# Antibody substitutions against 7,8-dihydroneopterin aldolase

Target, 7,8-dihydroneopterin aldolase from Gammaproteobacteria: MDTVFIQGLKATTTIGVYQHERKIKQTIIIDLEMSFDNRPPGLSDNLSDALDYEAISQRTISYAESSKHYLIESMAENLSRLLLEEFSIDKLILTISKPGAVSTADNIGVRIVRP

Starting antibody Fv: VH: EVQLVESGGGLVQPGGSLRLSCAASGFTLNDEIMNWVRQAPGKGLEWVGEIAPGVDIDTTHYAESVKGRFTISRDDSKNSLYLQMNSLKTEDTAVYYCARIHIFETPSGRYTYIMDPWGQGTTVTVSS VL: DIVMTQTPLSLSVTPGQPASISCKSSQSLLYGDEWTHLNWVLQKPGQSPQRLIYEASNRASGVPDRFSGSGSGTDFTLKISRVEAEDVGVYYCMQTYSKITFGQGTKLEIK

Predicted starting complex, target first:
């Protein structure tokens, strides 16, 4: 299956369960890998045939930055549902990372596959 | 201009109840972290509790001295914060302030916060 | 709970002279090597508390540049380079890392 991918989307949001986390905004990293048949836009060279990754990027950042999730699992679940409902994505692999959340690790995150 | 105005203070006997109100103007109260802070006569500031926005419901935290007796809530339609005080004791006698934790972006693009504004306070006297 | 300890509890200062207030926390207020959850608040006589310093060292809007905050981790200092009559009041340090707690307050007077 062909894919469209977006890597390293940065969003600044309130995320975490601790009181000090609720008073700040932290940078999270969102990666999207979306199954989509790229042959029609590849043959037509017509923007209207392509998956609109600019709109998907804007929607993703807008959702994350307006949210106040406690858990990145919850953010991932809600974001995946929104993207699958609003865009023509056959399958979504969504990764949310919270770098620096554990000082002894380079990264901490969740990866989900939906549907 | 952002503003907070407390009301509902008064004289009450030990064991009684009062509800304090804090009306906000110039901002949407439910988007912010709101706090109650009190000051007993001739004493320093003492934090009472907070209410903070979550995804579906607000989260509250309380000072140990009031936990189980005080409840913080807020009402979107009135842009107001409340403190329900039950089982009042003489040591609850104080001026009660509401205050906002305001999250903002610095010129460097980093987000931080400040406790501002504070209300004028409302006086609660618990005496027999 | 995080305990905040201020010293001195009272200051009497000649106008134009400097003042210095110390605040110590029972644990570090630093998160992510980036946020320091320490604030200073001023309560002038007969008034409600008002903002002064956020994140240990940043002056709130409208605060004169004679006020400065410093420190990190557990040890913090508020300095007034040249005390003026309008600076009279009680100064509190306040940690916002967890359940908010205040220092005991430092009363500043003019002599």
């Amino acid at each position: 299956m062909d894919t469209v991918f977006i890597q390293g989307l940065k969003a600044t949001t309130t995320i975490g369960v601790y009181q000090h986390e609720r008073k700040i905004k932290q940078t999270i990293i969102i990666d999207l890998e979306m199954s989509f048949d790229n042959r029609p836009p590849g043959l037509s060279d017509n923007l209207s045939d392509a998956l609109d990754y600019e709109a998907i990027s804007q929607r993703t950042i807008s959702y994350a930055e307006s949210s106040k999730h406690y858990l990145i699992e919850s953010m991932a679940e809600n974001l995946s549902r929104l993207l699958l409902e609003e865009f023509s994505i056959d399958k979504l692999i969504l990764t949310i990372s919270k770098p620096g959340a554990v000082s002894t690790a380079d990264n901490i995150g969740v990866r989900i596959v939906r549907p | 201009e952002v503003q907070l105005v407390e009301s509902g203070g008064g004289l009450v006997q030990p064991g009684g109840s009062l509800r304090l109100s804090c009306a906000a103007s110039g901002f949407t109260l439910n988007d912010e972290i709101m706090n109650w802070v009190r000051q007993a006569p001739g004493k320093g500031l003492e934090w009472v509790g907070e209410i903070a926005p979550g995804v579906d419901i607000d989260t509250t935290h309380y000072a140990e001295s009031v936990k189980g007796r005080f409840t913080i809530s807020r009402d979107d339609s009135k842009n107001s914060l409340y403190l329900q005080m039950n089982s009042l004791k003489t040591e609850d006698t104080a001026v009660y302030y509401c205050a906002r934790i305001h999250i903002f972006e610095t010129p460097s693009g980093r987000y931080t916060y400040i406790m501002d504004p504070w209300g004028q306070g409302t006086t609660v006297t618990v005496s027999s | 709970d995080i305990v905040m300890t201020q010293t001195p509890l009272s200051l009497s200062v000649t106008p134009g002279q400097p003042a210095s207030i110390s605040c110590k926390s029972s644990q570090s207020l630093l998160y992510g090597d980036e946020w320091t959850h320490l604030n200073w608040v001023l309560q002038k006589p007969g008034q409600s508390p008002q903002r002064l310093i956020y994140e240990a060292s940043n002056r709130a809007s409208g605060v004169p540049d004679r006020f400065s905050g410093s420190g990190s981790g557990t040890d913090f200092t508020l300095k007034i380079s040249r005390v003026e009559a309008e600076d009279v009041g009680v100064y509190y340090c306040m940690q916002t890392y967890s359940k908010i707690t205040f220092g005991q307050g430092t009363k500043l007077e003019i002599k």

The site centres on a short helical stretch of the target, made up of Gln19, His20, Glu21, Arg22 and Lys23, and continues through loop residues Ile24 and Lys25 to Gln26 on a strand. Thr12, Lys68 and Tyr70 lie nearby. The surface is mostly polar and rich in basic side chains.

Antibody residues carry the prefix H: or L: for the heavy or light chain, and unprefixed residues belong to the target. Numbering is sequential along each chain. All structures and binding changes here come from computation, and none has been checked by measurement. Each step is compared with the baseline, the best design up to that point.

## Step 1: H:P53Q and L:S98L

H:Pro53 in CDR-H2 rests against Lys68, while L:Ser98 in CDR-L3 only grazes Gln19 and Lys23. Replacing them with glutamine and leucine is predicted to weaken binding. The variant cannot be placed reliably on the target, so its contacts are unknown. Lost loop rigidity or crowding by leucine could be responsible, and the starting design remains the baseline.

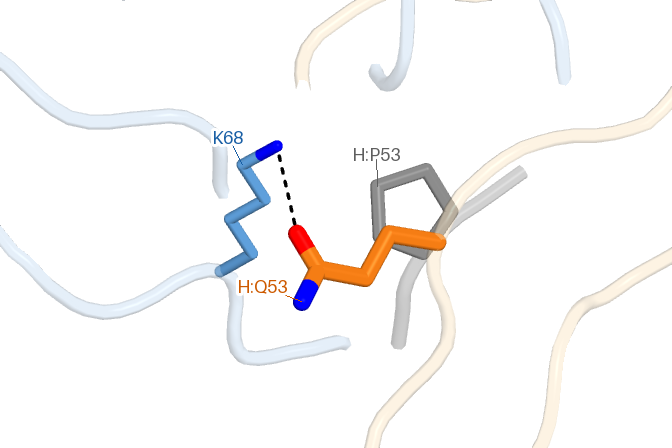
H:P53Q beside Lys68, with the old side chain in gray, the new one in orange and the target in blue. Throughout, dashed lines are the polar contacts of just the one model drawn; the text goes by what most predictions agree on, which may be fewer bonds.

## Step 2: H:A52D

H:Ala52 in CDR-H2 has no consistent contact with the target. With aspartate in its place, the modelled interaction gets stronger. H:Asp52 forms salt bridges with Arg22 and Lys68, lies against Arg22 and hydrogen-bonds to Tyr70. A carboxylate probably suits this basic patch, which alanine leaves unused. The substitution is carried forward.

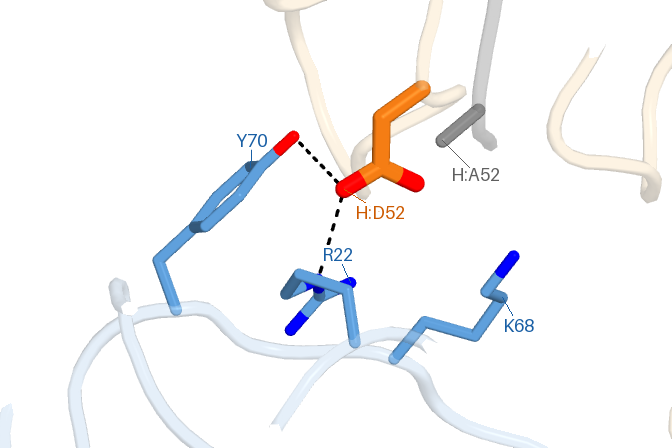
H:A52D with Arg22, Lys68 and Tyr70.

## Step 3: H:E50L

H:Glu50, also in CDR-H2, hydrogen-bonds to Gln19. Leucine here is predicted to be deleterious. It hardly reaches Gln19, and although framework residue H:His61 picks up a hydrogen bond to that residue, H:Asp52 loses its salt bridge with Lys68. A hydrocarbon side chain seems a poor match for this polar network, so glutamate stays.

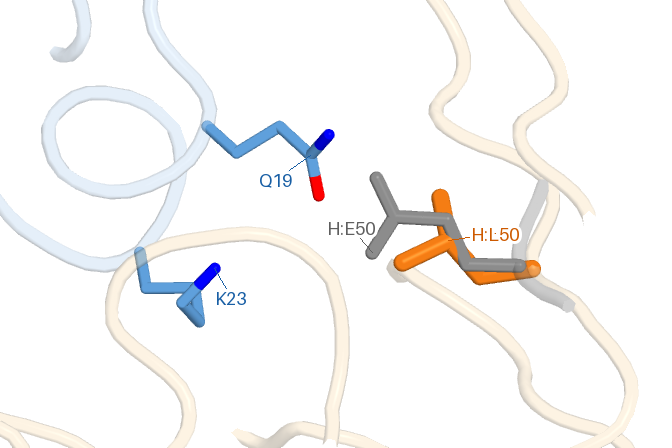
H:E50L near Gln19 and Lys23.

## Step 4: L:H37F

In CDR-L1, L:His37 sits against His20. The phenylalanine variant is expected to be a stronger binder and becomes the baseline.

The new ring retains the His20 contact and also reaches Ile24, which plausibly prefers a nonpolar neighbour. Elsewhere, H:Glu50 gains a salt bridge with Lys23 and the L:Tyr97 backbone gains a hydrogen bond to His20, while H:Tyr113 loses touch with Ile24. Part of the benefit may therefore be indirect.

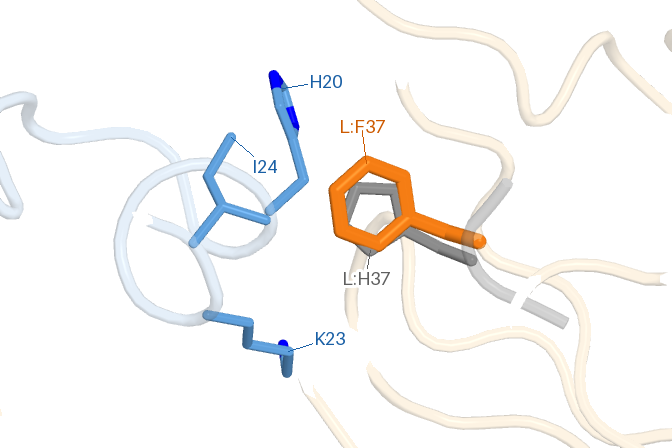
L:H37F alongside His20, Lys23 and Ile24.

## Step 5: H:D52G and L:Y31L

H:Asp52 engages Arg22, Lys68 and Tyr70. L:Tyr31 in CDR-L1 lies across His20, Glu21, Ile24 and Gln26, with hydrogen bonds to Glu21 and Gln26. Changing them to glycine and leucine is predicted to weaken binding greatly.

Glycine makes no stable contact, and leucine keeps only His20. L:Trp35 now touches Gln26, but H:Glu50 loses its bonds to Gln19 and Lys23. Both substitutions remove polar interactions, so either could account for much of the decline. Neither is kept.

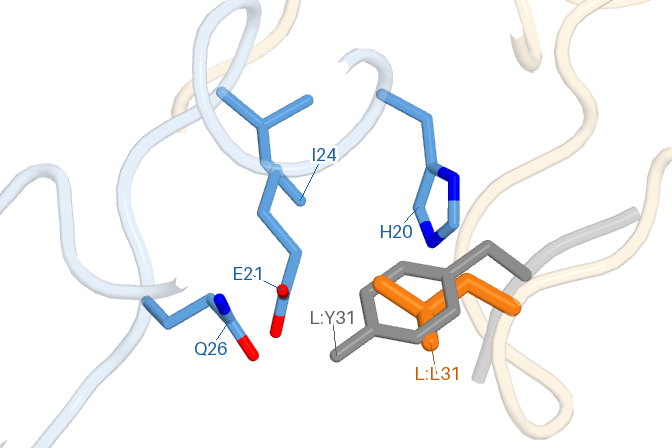
L:Y31L with His20, Glu21, Ile24 and Gln26.

## Step 6: H:D52W and H:T112L

Tryptophan replaces H:Asp52, the partner of Arg22, Lys68 and Tyr70, and leucine replaces H:Thr112 in CDR-H3, which brushes Lys23 and Ile24. By the model, this variant is far less likely to bind, and the baseline stands.

H:Trp52 lies against Gln19, Arg22 and Tyr70 without the aspartate's polar bonds, and H:Leu112 finds no lasting contact. The H:Glu50 salt bridge to Lys23 and the H:His61 contact with Gln19 also disappear. Bulk may be a poor substitute for charge, though the leucine could contribute too.

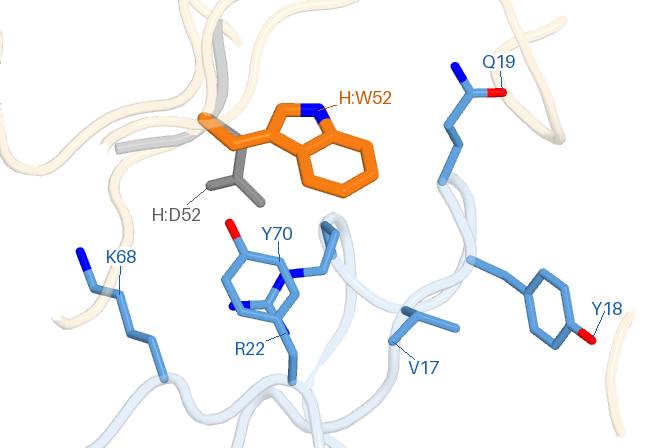
H:D52W among target residues including Gln19, Arg22, Lys68 and Tyr70.

## Step 7: H:D52M

Here H:Asp52, with its bonds to Arg22, Lys68 and Tyr70, is changed on its own to methionine. The modelled interaction gets weaker. Methionine touches only Arg22, while H:Ile33 loses contact with Arg22 and H:Glu50 loses its hydrogen bond to Gln19. This isolated change supports the inference that position 52 benefits from negative charge, and aspartate is retained.

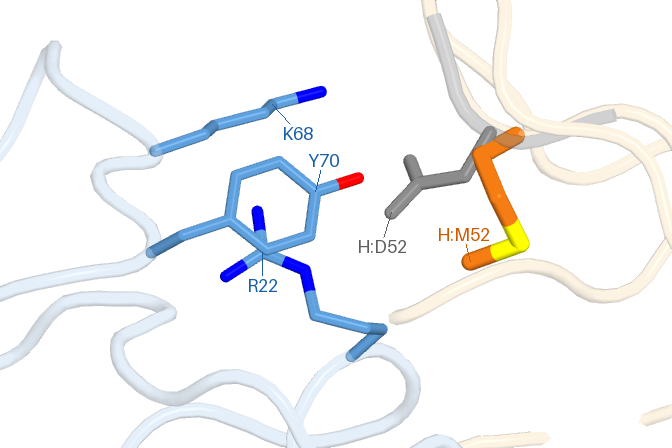
H:D52M beside Arg22, Lys68 and Tyr70.

## Step 8: L:T96W

L:Thr96 in CDR-L3 rests on Lys23 and hydrogen-bonds to it through its own backbone. Tryptophan is predicted to be strongly deleterious and is not adopted. No dependable bound arrangement emerges, so contacts cannot explain the result. One possibility is that the indole ring is too large for the space around Lys23.

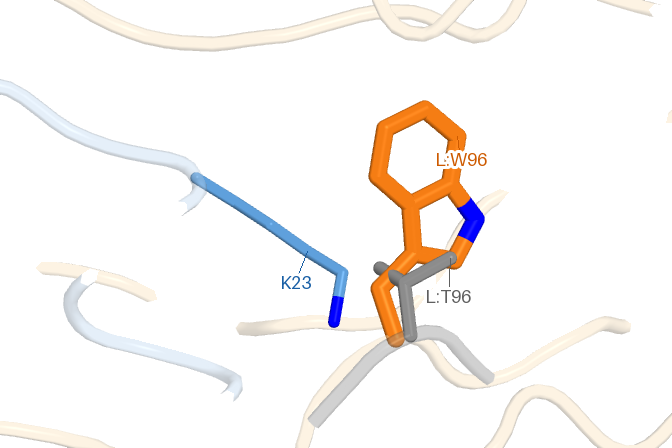
L:T96W next to Lys23.

## Step 9: H:Y111Q

H:Tyr111 in CDR-H3 spans Thr12 and Lys25. With glutamine there, the antibody is expected to be a weaker binder. The Lys25 contact survives, but Thr12 is released and the L:Tyr97 backbone loses a hydrogen bond to His20. The broad ring probably covers this surface better than a narrow, flexible side chain. Tyrosine stays in the baseline.

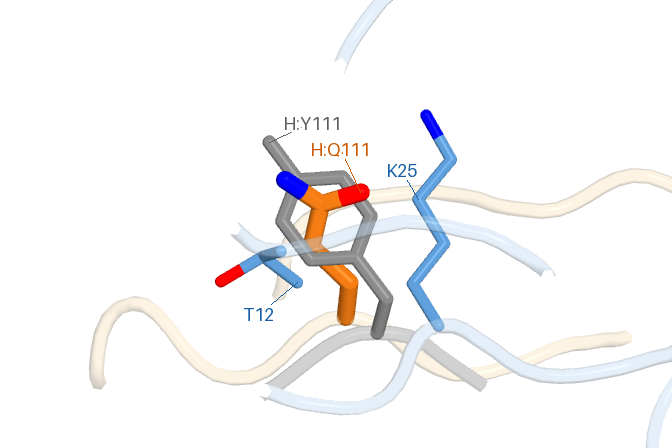
H:Y111Q with Thr12 and Lys25.

## Step 10: L:T96Q

L:Thr96, which contacts Lys23 by packing and through a backbone hydrogen bond, now becomes glutamine. The substitution is predicted to weaken binding and is dropped. Glutamine preserves those interactions and H:Val55 gains contact with His69, but the salt bridge from H:Glu50 to Lys23 is lost. Taken with the tryptophan result, this suggests that larger side chains here disturb the surroundings of Lys23.

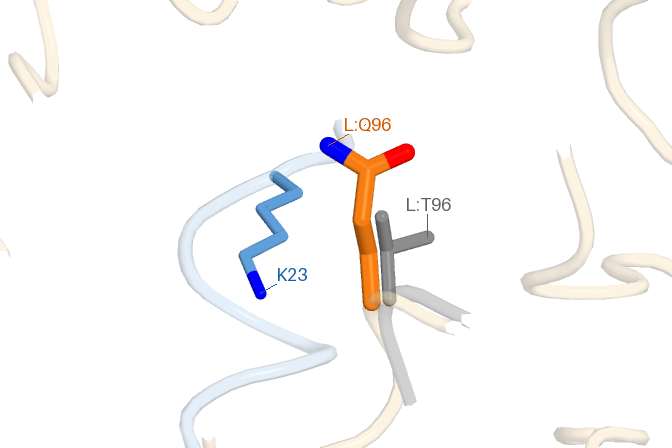
L:T96Q beside Lys23.

## Step 11: L:W35L and L:F37V

In CDR-L1, L:Trp35 touches Ile24, and L:Phe37 touches both His20 and Ile24. When they become leucine and valine, the modelled interaction gets much weaker. The complex is too uncertain for new contacts to be assigned. Shrinking both residues may leave Ile24 poorly covered, but their effects cannot be separated. The baseline keeps both rings.

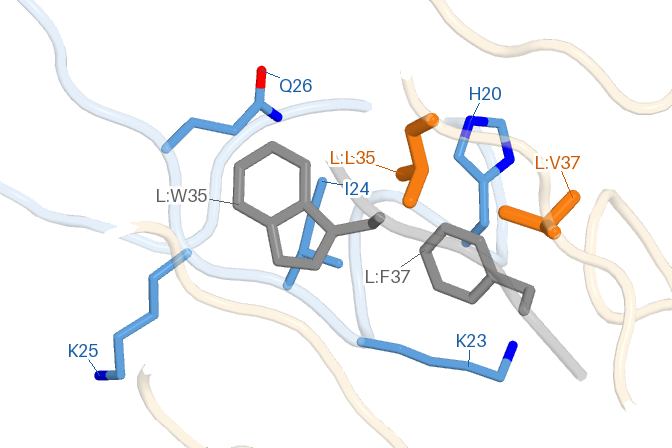
L:W35L and L:F37V with His20, Lys23, Ile24, Lys25 and Gln26.

## Step 12: L:F37M

L:Phe37, lying against His20 and Ile24, is exchanged for methionine with no other change. The model makes this variant less likely to bind. Methionine contacts His20 and Lys23 but no longer Ile24. Histidine also misses Ile24, so a nonpolar ring that reaches it appears to be the useful feature, and phenylalanine remains.

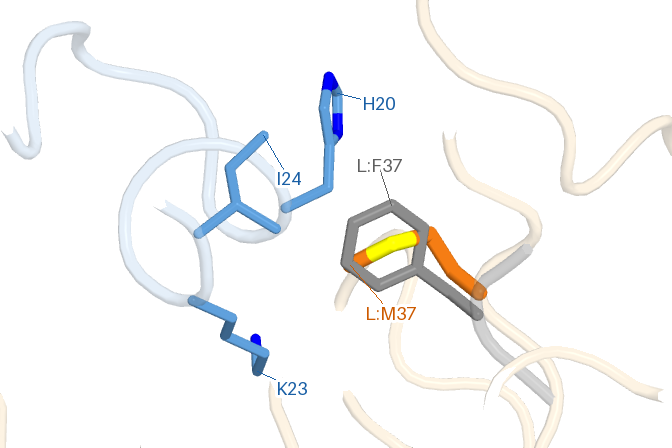
L:F37M near His20, Lys23 and Ile24.

## Step 13: H:Y113N and L:K99N

H:Tyr113 in CDR-H3 leans on Lys23, and L:Lys99 in CDR-L3 hydrogen-bonds to Gln19 through its own backbone. Asparagine at both positions is predicted to strengthen binding greatly, and the pair enters the baseline.

H:Asn113 still touches Lys23 and adds a hydrogen bond to that residue's backbone, while L:Asn99 hydrogen-bonds to Gln19. The L:Ser98 backbone gains a bond to Lys23, although L:Thr96 no longer packs there and the L:Tyr97 backbone loses a bond to His20. Short amides may fit these polar groups better, and removing a lysine may ease repulsion from the basic site. Neither substitution can be credited alone.

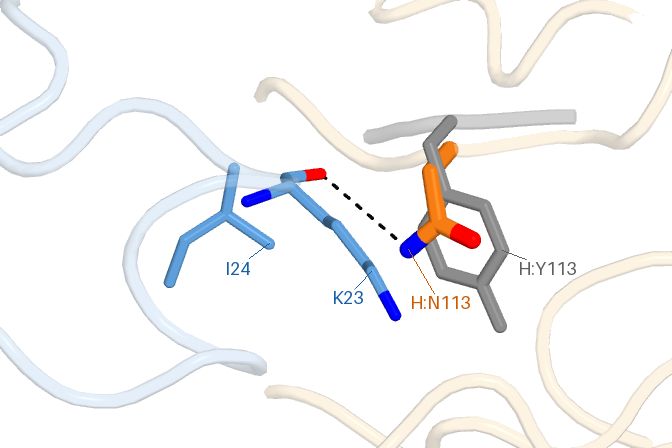
H:Y113N with Lys23 and Ile24.

## Step 14: H:I101Y

H:Ile101 in CDR-H3 lies against Lys23 in the current baseline. Tyrosine at this position is predicted to be deleterious. It touches Lys23 and hydrogen-bonds to its backbone, and H:Ile33 also gains contact with Lys23. However, H:Asn113 loses both its packing and its hydrogen bond there, and H:Asp52 loses its bond to Tyr70. The tyrosine seems to displace an existing partner, so isoleucine is kept.

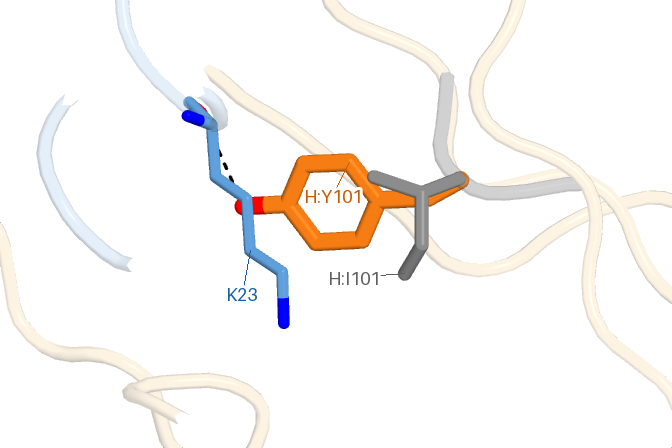
H:I101Y next to Lys23.

## Step 15: H:N113I and L:W35F

H:Asn113 contacts Lys23 and bonds to its backbone, while L:Trp35 rests on Ile24. The variant with isoleucine and phenylalanine is expected to be a much weaker binder and is set aside.

Each new residue touches the same partner as before, but isoleucine cannot supply the side-chain hydrogen bond. H:Ile101 also loses contact with Lys23, and H:Ile103 with Ile24. The missing bond is a plausible cause, though this step alone cannot separate the substitutions.

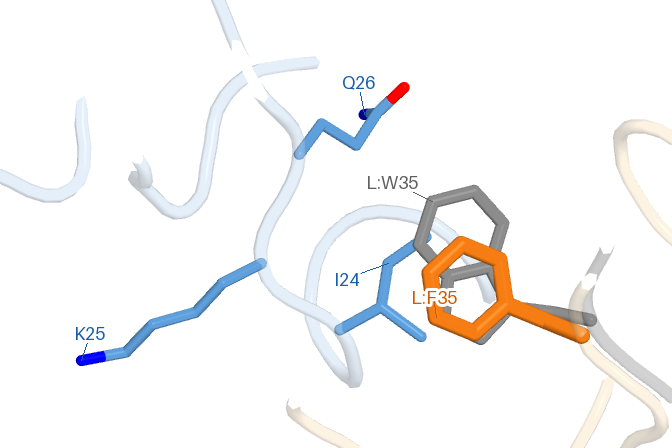
L:W35F alongside Ile24, Lys25 and Gln26.

## Step 16: H:N113I

H:Asn113, hydrogen-bonded to the Lys23 backbone, becomes isoleucine while L:Trp35 stays in place. This is predicted to weaken binding sharply, so asparagine is retained.

H:Ile113 touches Lys23 without the hydrogen bond, and the same H:Ile101 and H:Ile103 contacts vanish. The substitution is thus enough to explain the large decline in step 15, leaving the effect of L:W35F unresolved. Neither tyrosine nor isoleucine at position 113 makes the backbone bond, which probably helps seat CDR-H3.

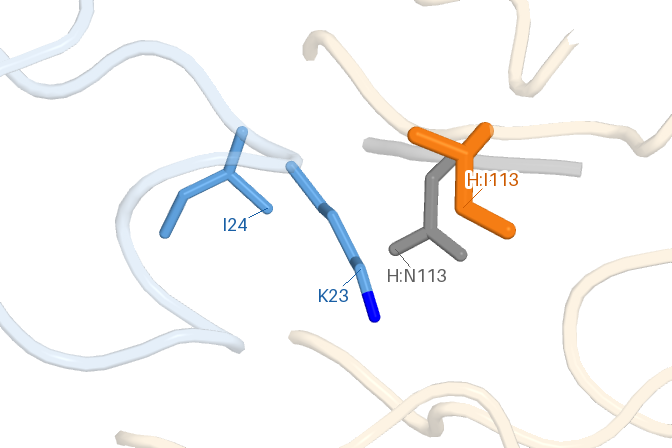
H:N113I with Lys23 and Ile24.

## The design with H:A52D, H:Y113N, L:H37F and L:K99N

The best design overall is the baseline set in step 13, which is predicted to bind much more strongly than the start.

Final sequence: VH: EVQLVESGGGLVQPGGSLRLSCAASGFTLNDEIMNWVRQAPGKGLEWVGEIDPGVDIDTTHYAESVKGRFTISRDDSKNSLYLQMNSLKTEDTAVYYCARIHIFETPSGRYTNIMDPWGQGTTVTVSS VL: DIVMTQTPLSLSVTPGQPASISCKSSQSLLYGDEWTFLNWVLQKPGQSPQRLIYEASNRASGVPDRFSGSGSGTDFTLKISRVEAEDVGVYYCMQTYSNITFGQGTKLEIK

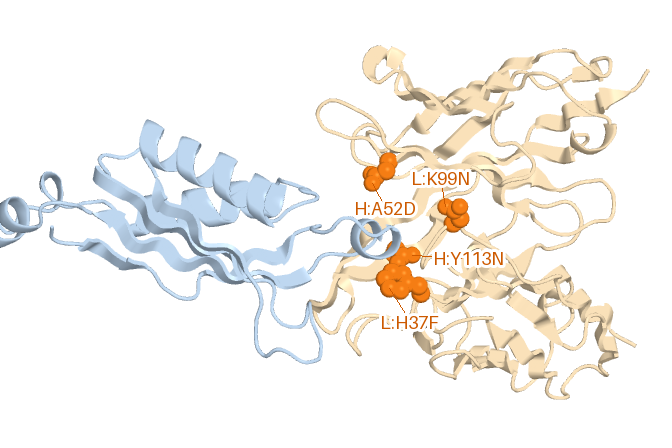
The final complex, with the target in pale blue, the antibody in pale orange and the side chains that differ from the start as orange spheres.

## What the target wants from a binder

The predictions favor acidic side chains in CDR-H2 facing the target's basic residues: H:Asp52 for Arg22, Lys68 and neighbouring Tyr70, and H:Glu50 for Lys23 and Gln19. They also favor a short amide, H:Asn113, at the Lys23 backbone. L:Asn99 is compatible with Gln19, although its separate contribution is unknown.

Aromatic rings are preferred around this polar core, most clearly L:Phe37 against His20 and Ile24, and H:Tyr111 across Thr12 and Lys25. L:Tyr31 and L:Trp35 also cover Ile24, with the tyrosine bonding to Glu21 and Gln26, but the evidence for keeping them comes only from paired substitutions.

The predictions argue against hydrophobic replacements for H:Glu50, H:Asp52 or H:Asn113, and against larger side chains at L:Thr96 or H:Ile101. Around Lys23 in particular, a substitution can keep or add contacts of its own and still lower predicted binding, apparently by disrupting those of its neighbours.